Q: A tryptophan sits on a helix amid the site in question, on an Lrp/AsnC family transcriptional regulator from Paracoccus. How does the starting minibinder meet it?

The target is: MLDDTDRRILRHLLADPQADNATLAGRAGVTVATLWRRLDRLRERGVLTGIEARIDWRALGYEVQVSLRFTLDKTEPRAFDAFTTAARVVPEVIEIQTFLGSVDIRLSVVARDMAHWQQIWRDRILALPHVTDIEPLMLVATIKDTAELAL

The starting design is: SELEGFFNTFIEYLEENPGDLAKARIALKVFRSMARALGEDDPAFFRELLRMLEEGAPPEELKAYFQRYMRERRRRRRQ

Predicted starting complex, target first:
């Protein structure tokens, strides 16, 4: 369970992830030593999963993004493992998720343009094993991708 | 046109995987998603393609149907 000190640290970290430790500690009302211990503990517990750069792939020329929803052959006991192993090595696949429901797996795929997308689906996506159905959805816009949950 | 290019890729895939209806259905869904991206989705056209595939129509019949469809679309778009 997180205490009030942990929550203050996380709030200020979310507000300015690039703050140096002295600044973050000051804003959170703790010593730098306390900040280090709390952050280490939050990482060990898996609460703070990391800090990462966000890149606009469109600005780097990736104009097409497709969400692919897969249904696999459930009579094959190794279908999920075989599929995810093959999908993991496709460079244009930037996200893989598994589900309990009518859809088994979702991939997010980026491509430079529609011609590049044609090459990817033909050469890589249709080669994925144990697929019984695909529902391709062309991404139009991301409206929200941030969380505003209370800390 | 780009729609013709996508259709040709779909046909090439069918020719490389003859008799595999599961792969044919998937390829048609991908072709339709590309048509949607172009603003050129026509549900009746894609339903008829699916029906023809499920009945075992050879690629030559699909090509003939597509050519008729494209002629009809060009005629309508001139209005």
């Amino acid at each position: 369970m997180l205490d009030d000190t942990d929550r203050r640290i996380l709030r200020h970290l979310l507000a300015d992830p690039q703050a140096d430790n002295a600044t973050l500690a000051g804003r959170a009302g703790v010593t730098v030593a306390t900040l280090w211990r709390r952050l280490d503990r939050l990482r060990e517990r898996g609460v703070l999963t990391g800090i990462e750069a966000r890149i606009d792939w469109r600005a780097l020329g990736y104009e097409v993004q497709v969400s692919l929803r897969f249904t696999l052959d459930k009579t094959e006991p190794r279908a999920f493992d075989a599929f995810t192993t093959a999908a993991r090595v496709v460079p244009e696949v930037i996200e893989i998720q598994t589900f309990l429901g009518s859809v088994d797996i979702r991939l997010s795929v980026v491509a430079r343009d529609m011609a590049h997308w044609q090459q990817i689906w033909r050469d890589r996506i249709l080669a994925l094993p144990h697929v019984t159905d695909i529902e391709p959805l062309m991404l139009v816009a991301t409206i929200k991708d941030t969380a505003e949950l209370a800390l | 046109s780009e729609l013709e290019g996508f259709f040709n890729t779909f046909i090439e895939y069918l020719e490389e995987n003859p008799g595999d209806l599961a792969k044919a259905r998937i390829a048609l869904k991908v072709f339709r998603s590309m048509a949607r991206a172009l603003g050129e989705d026509d549900p009746a056209f894609f339903r008829e393609l699916l029906r023809m595939l499920e009945e075992g129509a050879p690629p030559e019949e699909l090509k003939a149907y597509f050519q008729r469809y494209m002629r009809e679309r060009r005629r309508r778009r001139r209005q």

A: Through its first two helices. Binder V30 and M34 lie against that tryptophan, target W121, while binder E12 and E16 pair with target R122, and binder K29 with target D133. Every residue numbered above 100 belongs to the target. All structures and binding outcomes here are computed predictions, with no measurements behind them.

Q: Is the interaction with the target likely to be reinforced by G5->Q?

A: No, it is predicted to stay much as it is. Binder G5, on helix 1, only grazes target Q118. Glutamine brings a backbone hydrogen bond to that residue, with no evident benefit. The starting sequence remains the working design.

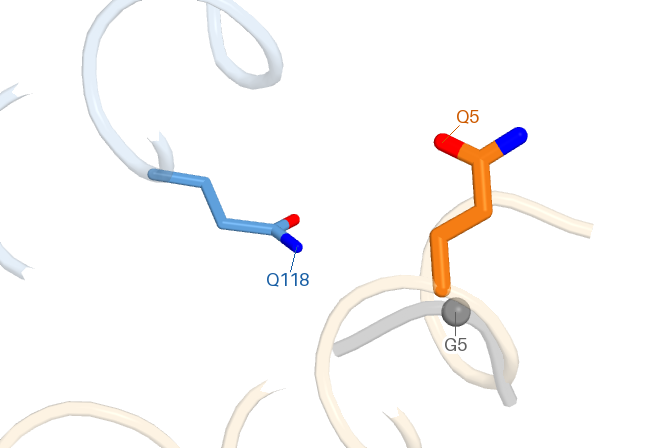
G5->Q beside target Q118, with the old residue in gray, the new in orange and the target's residues in blue. Dashes in these pictures mark polar contacts in a single prediction; the discussion ignores those that don't recur across predictions.

Q: How should the I26->T + A37->D variant be ranked against the working design?

A: Below it in predicted binding. On helix 2, I26 rests against target D133 and I134, and A37 against target M114 and M138. The variant has no reliably placed complex, so it is only an inference that polar side chains suit these largely nonpolar contacts poorly.

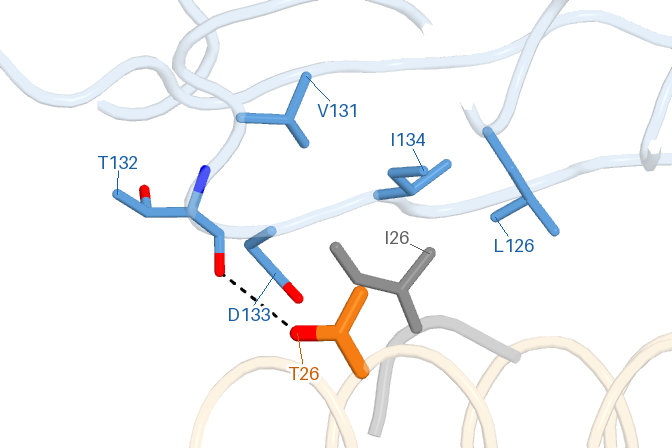
I26->T near target L126, D133 and I134.

Q: Is the Y13->F + A22->L variant a weaker or stronger partner for the target?

A: Stronger, the prediction suggests. Binder Y13 touches target L126; without the hydroxyl, F13 touches W121 as well. Binder L22 reaches target T132, where alanine has no steady contact. The added nonpolar packing plausibly outweighs I26 losing target D133 and A37 losing its packing against target M114, though neither mutation can take sole credit. Both enter the working design.

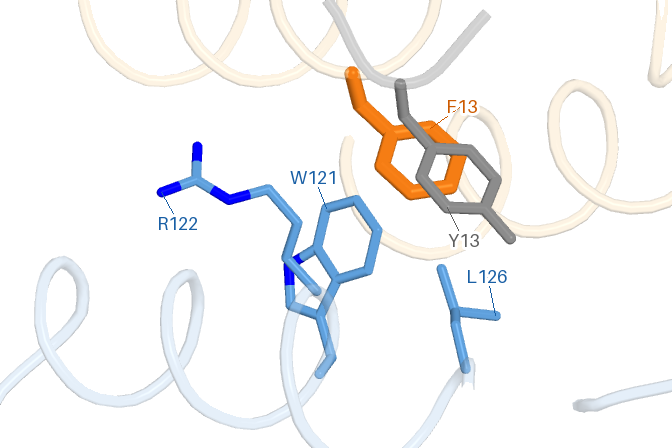
Y13->F with target W121, R122 and L126.

Q: What's the verdict on F6->H + A37->M?

A: Unfavourable, with weaker binding predicted. Binder M37 settles against target M114 and M138, which alanine now only brushes. Meanwhile H6 trades phenylalanine's packing against target M114 and Q118 for a hydrogen bond to Q118. These contacts don't reveal which mutation does the harm.

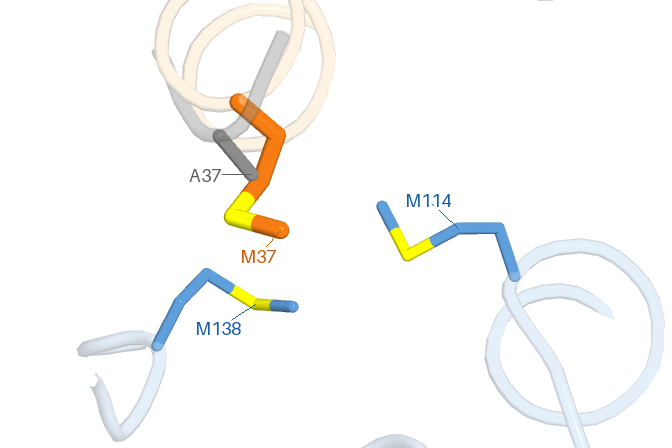
A37->M beside target M114 and M138.

Q: Is T9->A + A27->M likely to reinforce the interaction?

A: No, it is expected to undermine it. Binder T9 lies against target Q118 and hydrogen-bonds to it, and A27 sits against target W121. Alanine has no hydroxyl for that bond, and methionine may crowd the tryptophan, but the variant's placement is too uncertain to confirm either explanation.

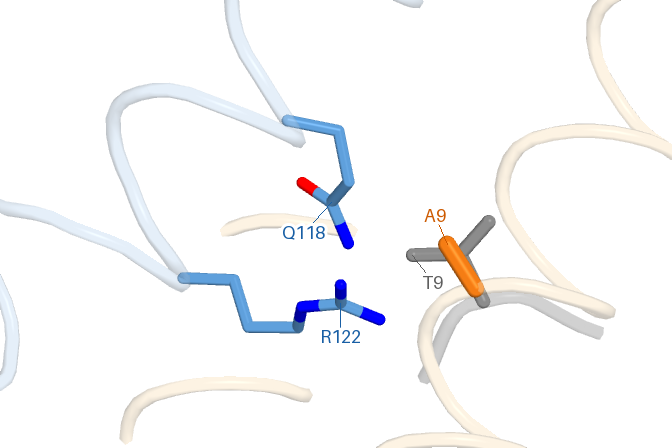
T9->A near target Q118 and R122.

Q: Where should A27->Q + M34->F rank against the working design?

A: Below it, as computed. Binder A27 meets target W121, while the flexible M34 fits against target M114, W117 and Q118. Both replacements are bulkier and might not fit along this target helix, though no dependable arrangement emerges to show it.

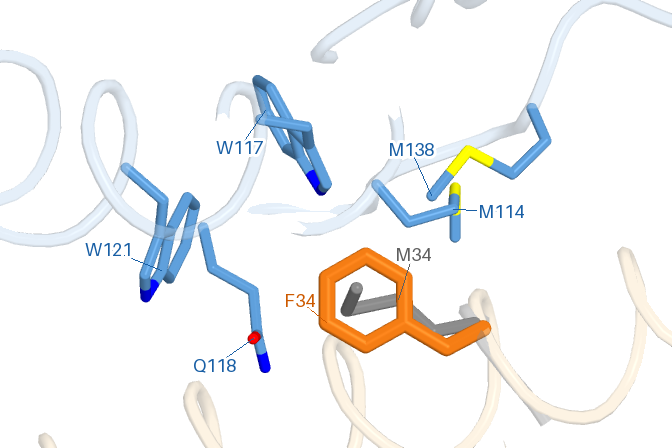
M34->F among target M114, W117, Q118 and W121.

Q: Does F6->M + M34->N make a weaker or stronger partner?

A: Apparently neither, going by the prediction. Binder M6 keeps target Q118 but lets go of M114. Binder N34 still touches target M114 and replaces its other packing with a hydrogen bond to W117. Elsewhere, T9 gains target W121 and I26 regains target D133. Gains may offset losses, and the working design stays as it is.

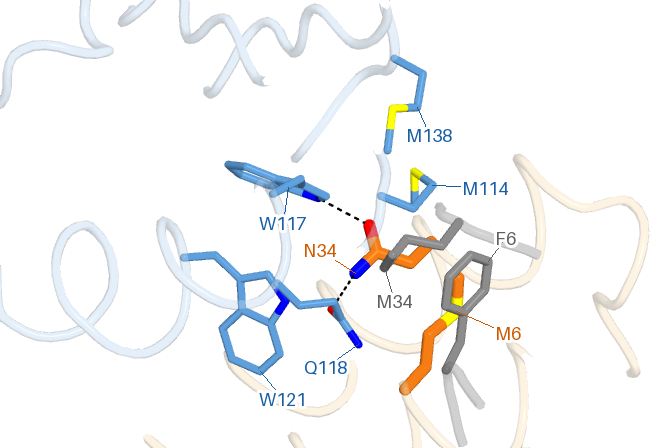
F6->M + M34->N with target M114, W117 and Q118.

Q: What's the verdict on K29->E?

A: Very unfavourable, with far weaker binding predicted. Binder K29, on helix 2, forms salt bridges with target D133 and E135 and leans on P136. The variant cannot be placed with confidence, but a negative charge facing those acidic side chains would probably turn attraction into repulsion.

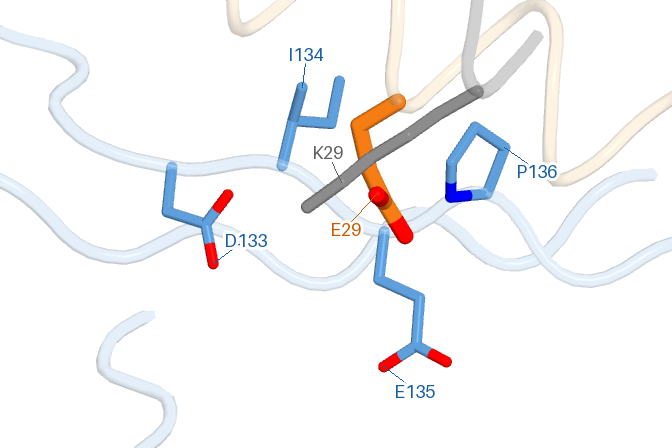
K29->E near target D133, E135 and P136.

Q: Is the interaction likely to be reinforced by V30->A?

A: No, it is modelled as about the same. Alanine touches target W121 as valine does, but the binder shifts. Its E2 gains target M114, and F6 gains target W117 and W121, while T9 loses target Q118 and L22 loses target T132. This resettling may compensate for the smaller side chain. The mutation is not kept.

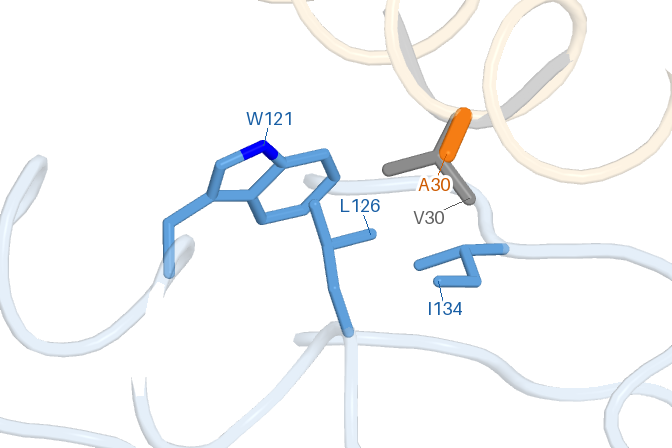
V30->A near target W121, L126 and I134, with the old binder laid onto the new pose.

Q: How should V30->I be ranked against the working design?

A: Above it in predicted binding. Where valine meets only target W121, isoleucine also reaches W117, L126 and P136, suggesting that its extra carbon fills nonpolar space between the target's helix and strand. Binder T9 gains target W121, although K29 gives up its salt bridge to target E135. I30 joins the working design.

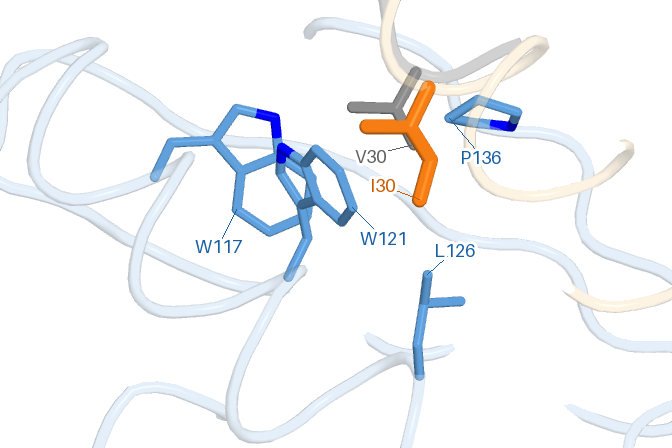
V30->I among target W117, W121, L126 and P136.

Q: Is the E12->L variant a weaker or stronger partner?

A: Neither, it appears from the prediction. Binder E12, on helix 1, forms a salt bridge with target R122, which leucine hardly reaches. Binder E16 pairs with the same arginine, perhaps making that bridge dispensable. The working design retains E12.

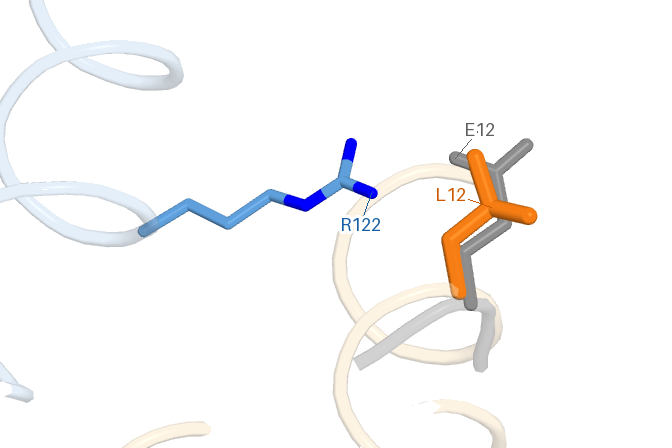
E12->L beside target R122.

Q: What's the verdict on I26->L?

A: Favourable: predicted binding improves. Leucine keeps isoleucine's contacts with target L126, D133 and I134 and adds V131. Moving the branch farther from the backbone seems to fit this spot better. Binder F13 also gains target R122, and K29 and I30 gain target I134, while K29 leaves target P136. L26 is carried forward.

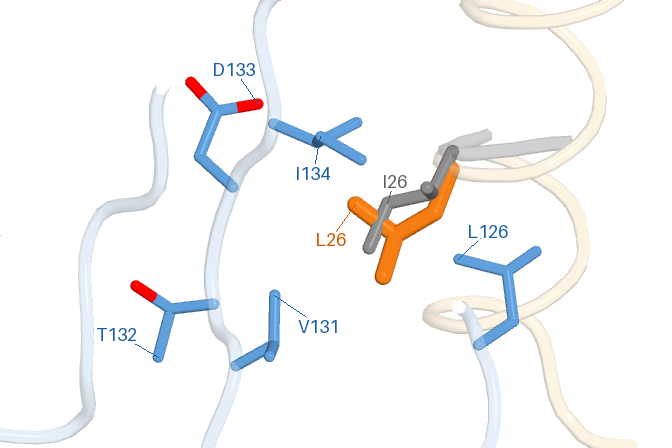
I26->L with target L126, V131, D133 and I134.

Q: Is F6->V + M34->D likely to reinforce the interaction?

A: No, it is expected to leave it about as it is. Binder V6 holds target Q118 but loses M114. Binder D34 still lies against target M114, and hydrogen-bonds to W117 and Q118 where methionine packs against them. Those donors may be what accommodates a carboxylate here. Binder T9 also gains target R122. Neither mutation is adopted.

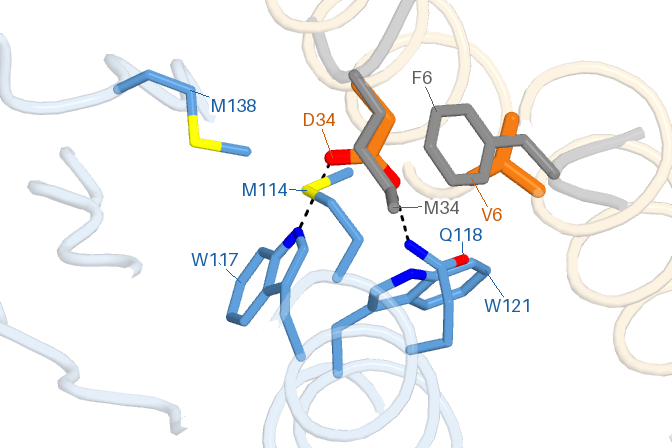
F6->V + M34->D with target M114, W117 and Q118.

Q: How should F6->V alone rank against the working design?

A: Level with it, as computed. Valine again keeps target Q118 and loses M114, so the ring's reach to that methionine seems to matter little. F6 stays.

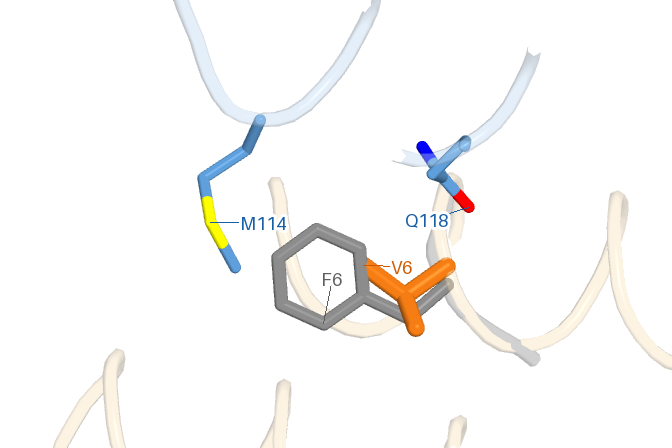
F6->V beside target M114 and Q118.

Q: Is the F13->L variant a weaker or stronger partner?

A: Weaker, by prediction. Leucine retains target W121 and L126 but misses R122, and binder K23 loses a hydrogen bond to the backbone of target L126. Binder K29 swaps packing against target I134 for a hydrogen bond to its backbone, and M34 gains target W121. The broad aromatic ring probably covers this patch better than leucine can.

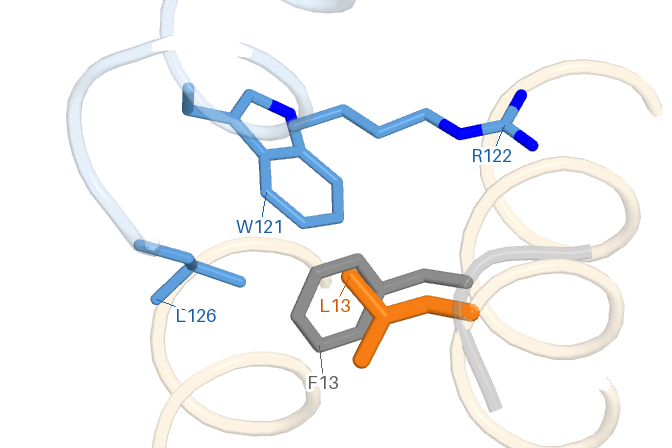
F13->L with target W121, R122 and L126.

Q: What's the verdict on A64->E?

A: Neutral, with predicted binding essentially unchanged. Binder position 64 is on helix 4, and neither side chain makes lasting contact with the target. The working design keeps alanine.

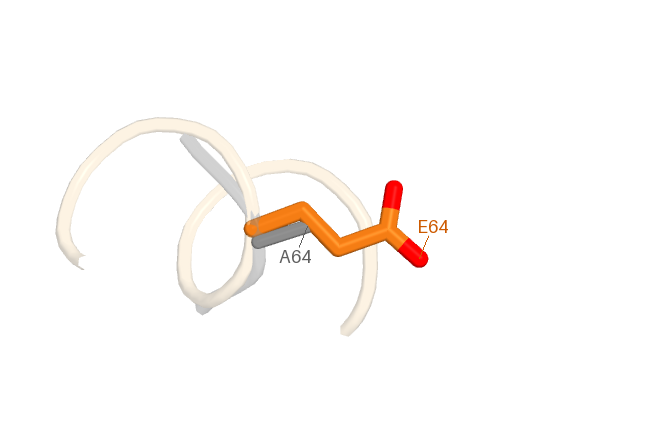
A64->E, with no target residue close enough to be drawn.

Q: Is the interaction likely to be reinforced by I30->Y?

A: No, it is predicted to be severely undermined. Binder I30 nestles among target W117, W121, L126, I134 and P136. Tyrosine's long ring and polar tip are probably too much for that space, though there is no trustworthy model of the variant's contacts.

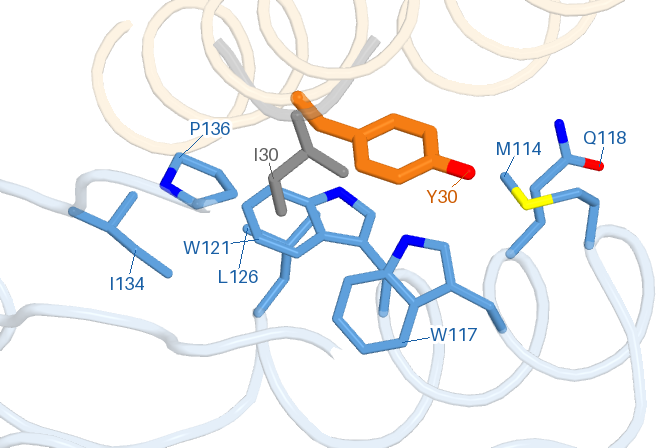
I30->Y among target W117, W121, L126, I134 and P136.

Q: How should E16->S + L22->A be ranked against the working design?

A: Below it in modelled binding. The salt bridge from binder E16 to target R122 disappears, as does the packing of L22 against target T132, and neither shorter side chain finds a steady partner. Binder A37 also loses target M138. Either mutation, or both, could be responsible.

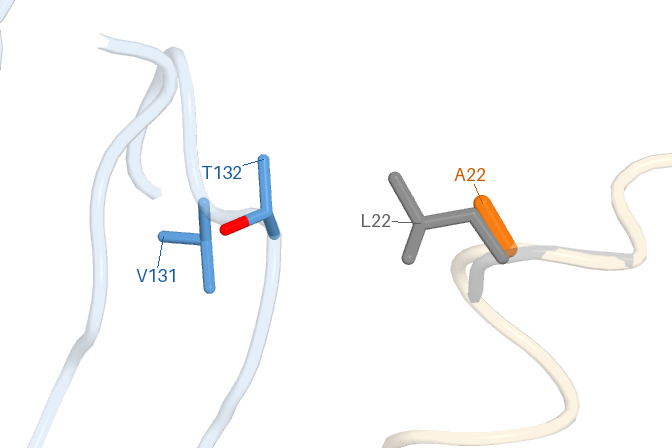
L22->A near target V131 and T132.

Q: Which design comes out best overall?

A: The one carrying Y13->F + A22->L + I26->L + V30->I. It is predicted to bind far better than the start, with a confidently modelled interface.

Its sequence is: SELEGFFNTFIEFLEENPGDLLKARLALKIFRSMARALGEDDPAFFRELLRMLEEGAPPEELKAYFQRYMRERRRRRRQ

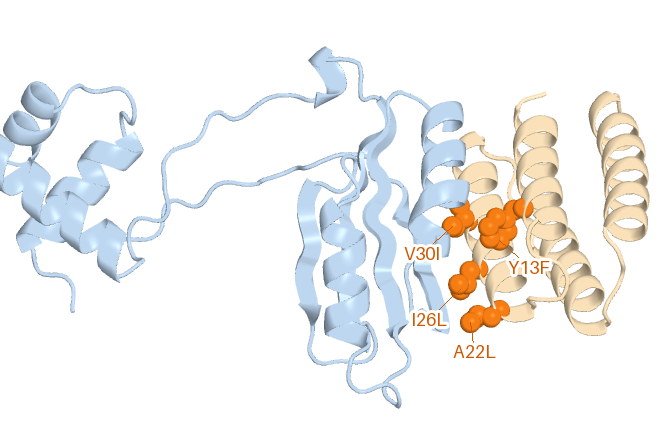
The whole final complex, with the target in pale blue, the binder in pale orange and the side chains that differ from the start as orange spheres.

Q: What does this target want from a binder?

A: The predictions favour a closely fitted nonpolar centre. Isoleucine at binder position 30 spans the space from target W117 and W121 to I134 and P136, leucine at 26 reaches from target L126 to V131 and the strand beyond, and phenylalanine at 13 covers target W121, R122 and L126. Leucine at 22 adds target T132, though its value is seen only in paired mutations.

Around that centre, they favour lysine at binder position 29 facing target D133. Binder E16 against target R122, T9 against target Q118, and small side chains at 27 and 37 also look worth keeping, again on paired evidence. Binder positions 5, 6, 12 and 64 show some latitude, and 34 accepts asparagine or aspartate hydrogen-bonded to target W117, at least alongside a change at 6.

Above all, the predictions argue against an acidic residue at binder position 29 and a ring as large as tyrosine's at 30, and, less strongly, against trading the aromatic ring at 13 for leucine.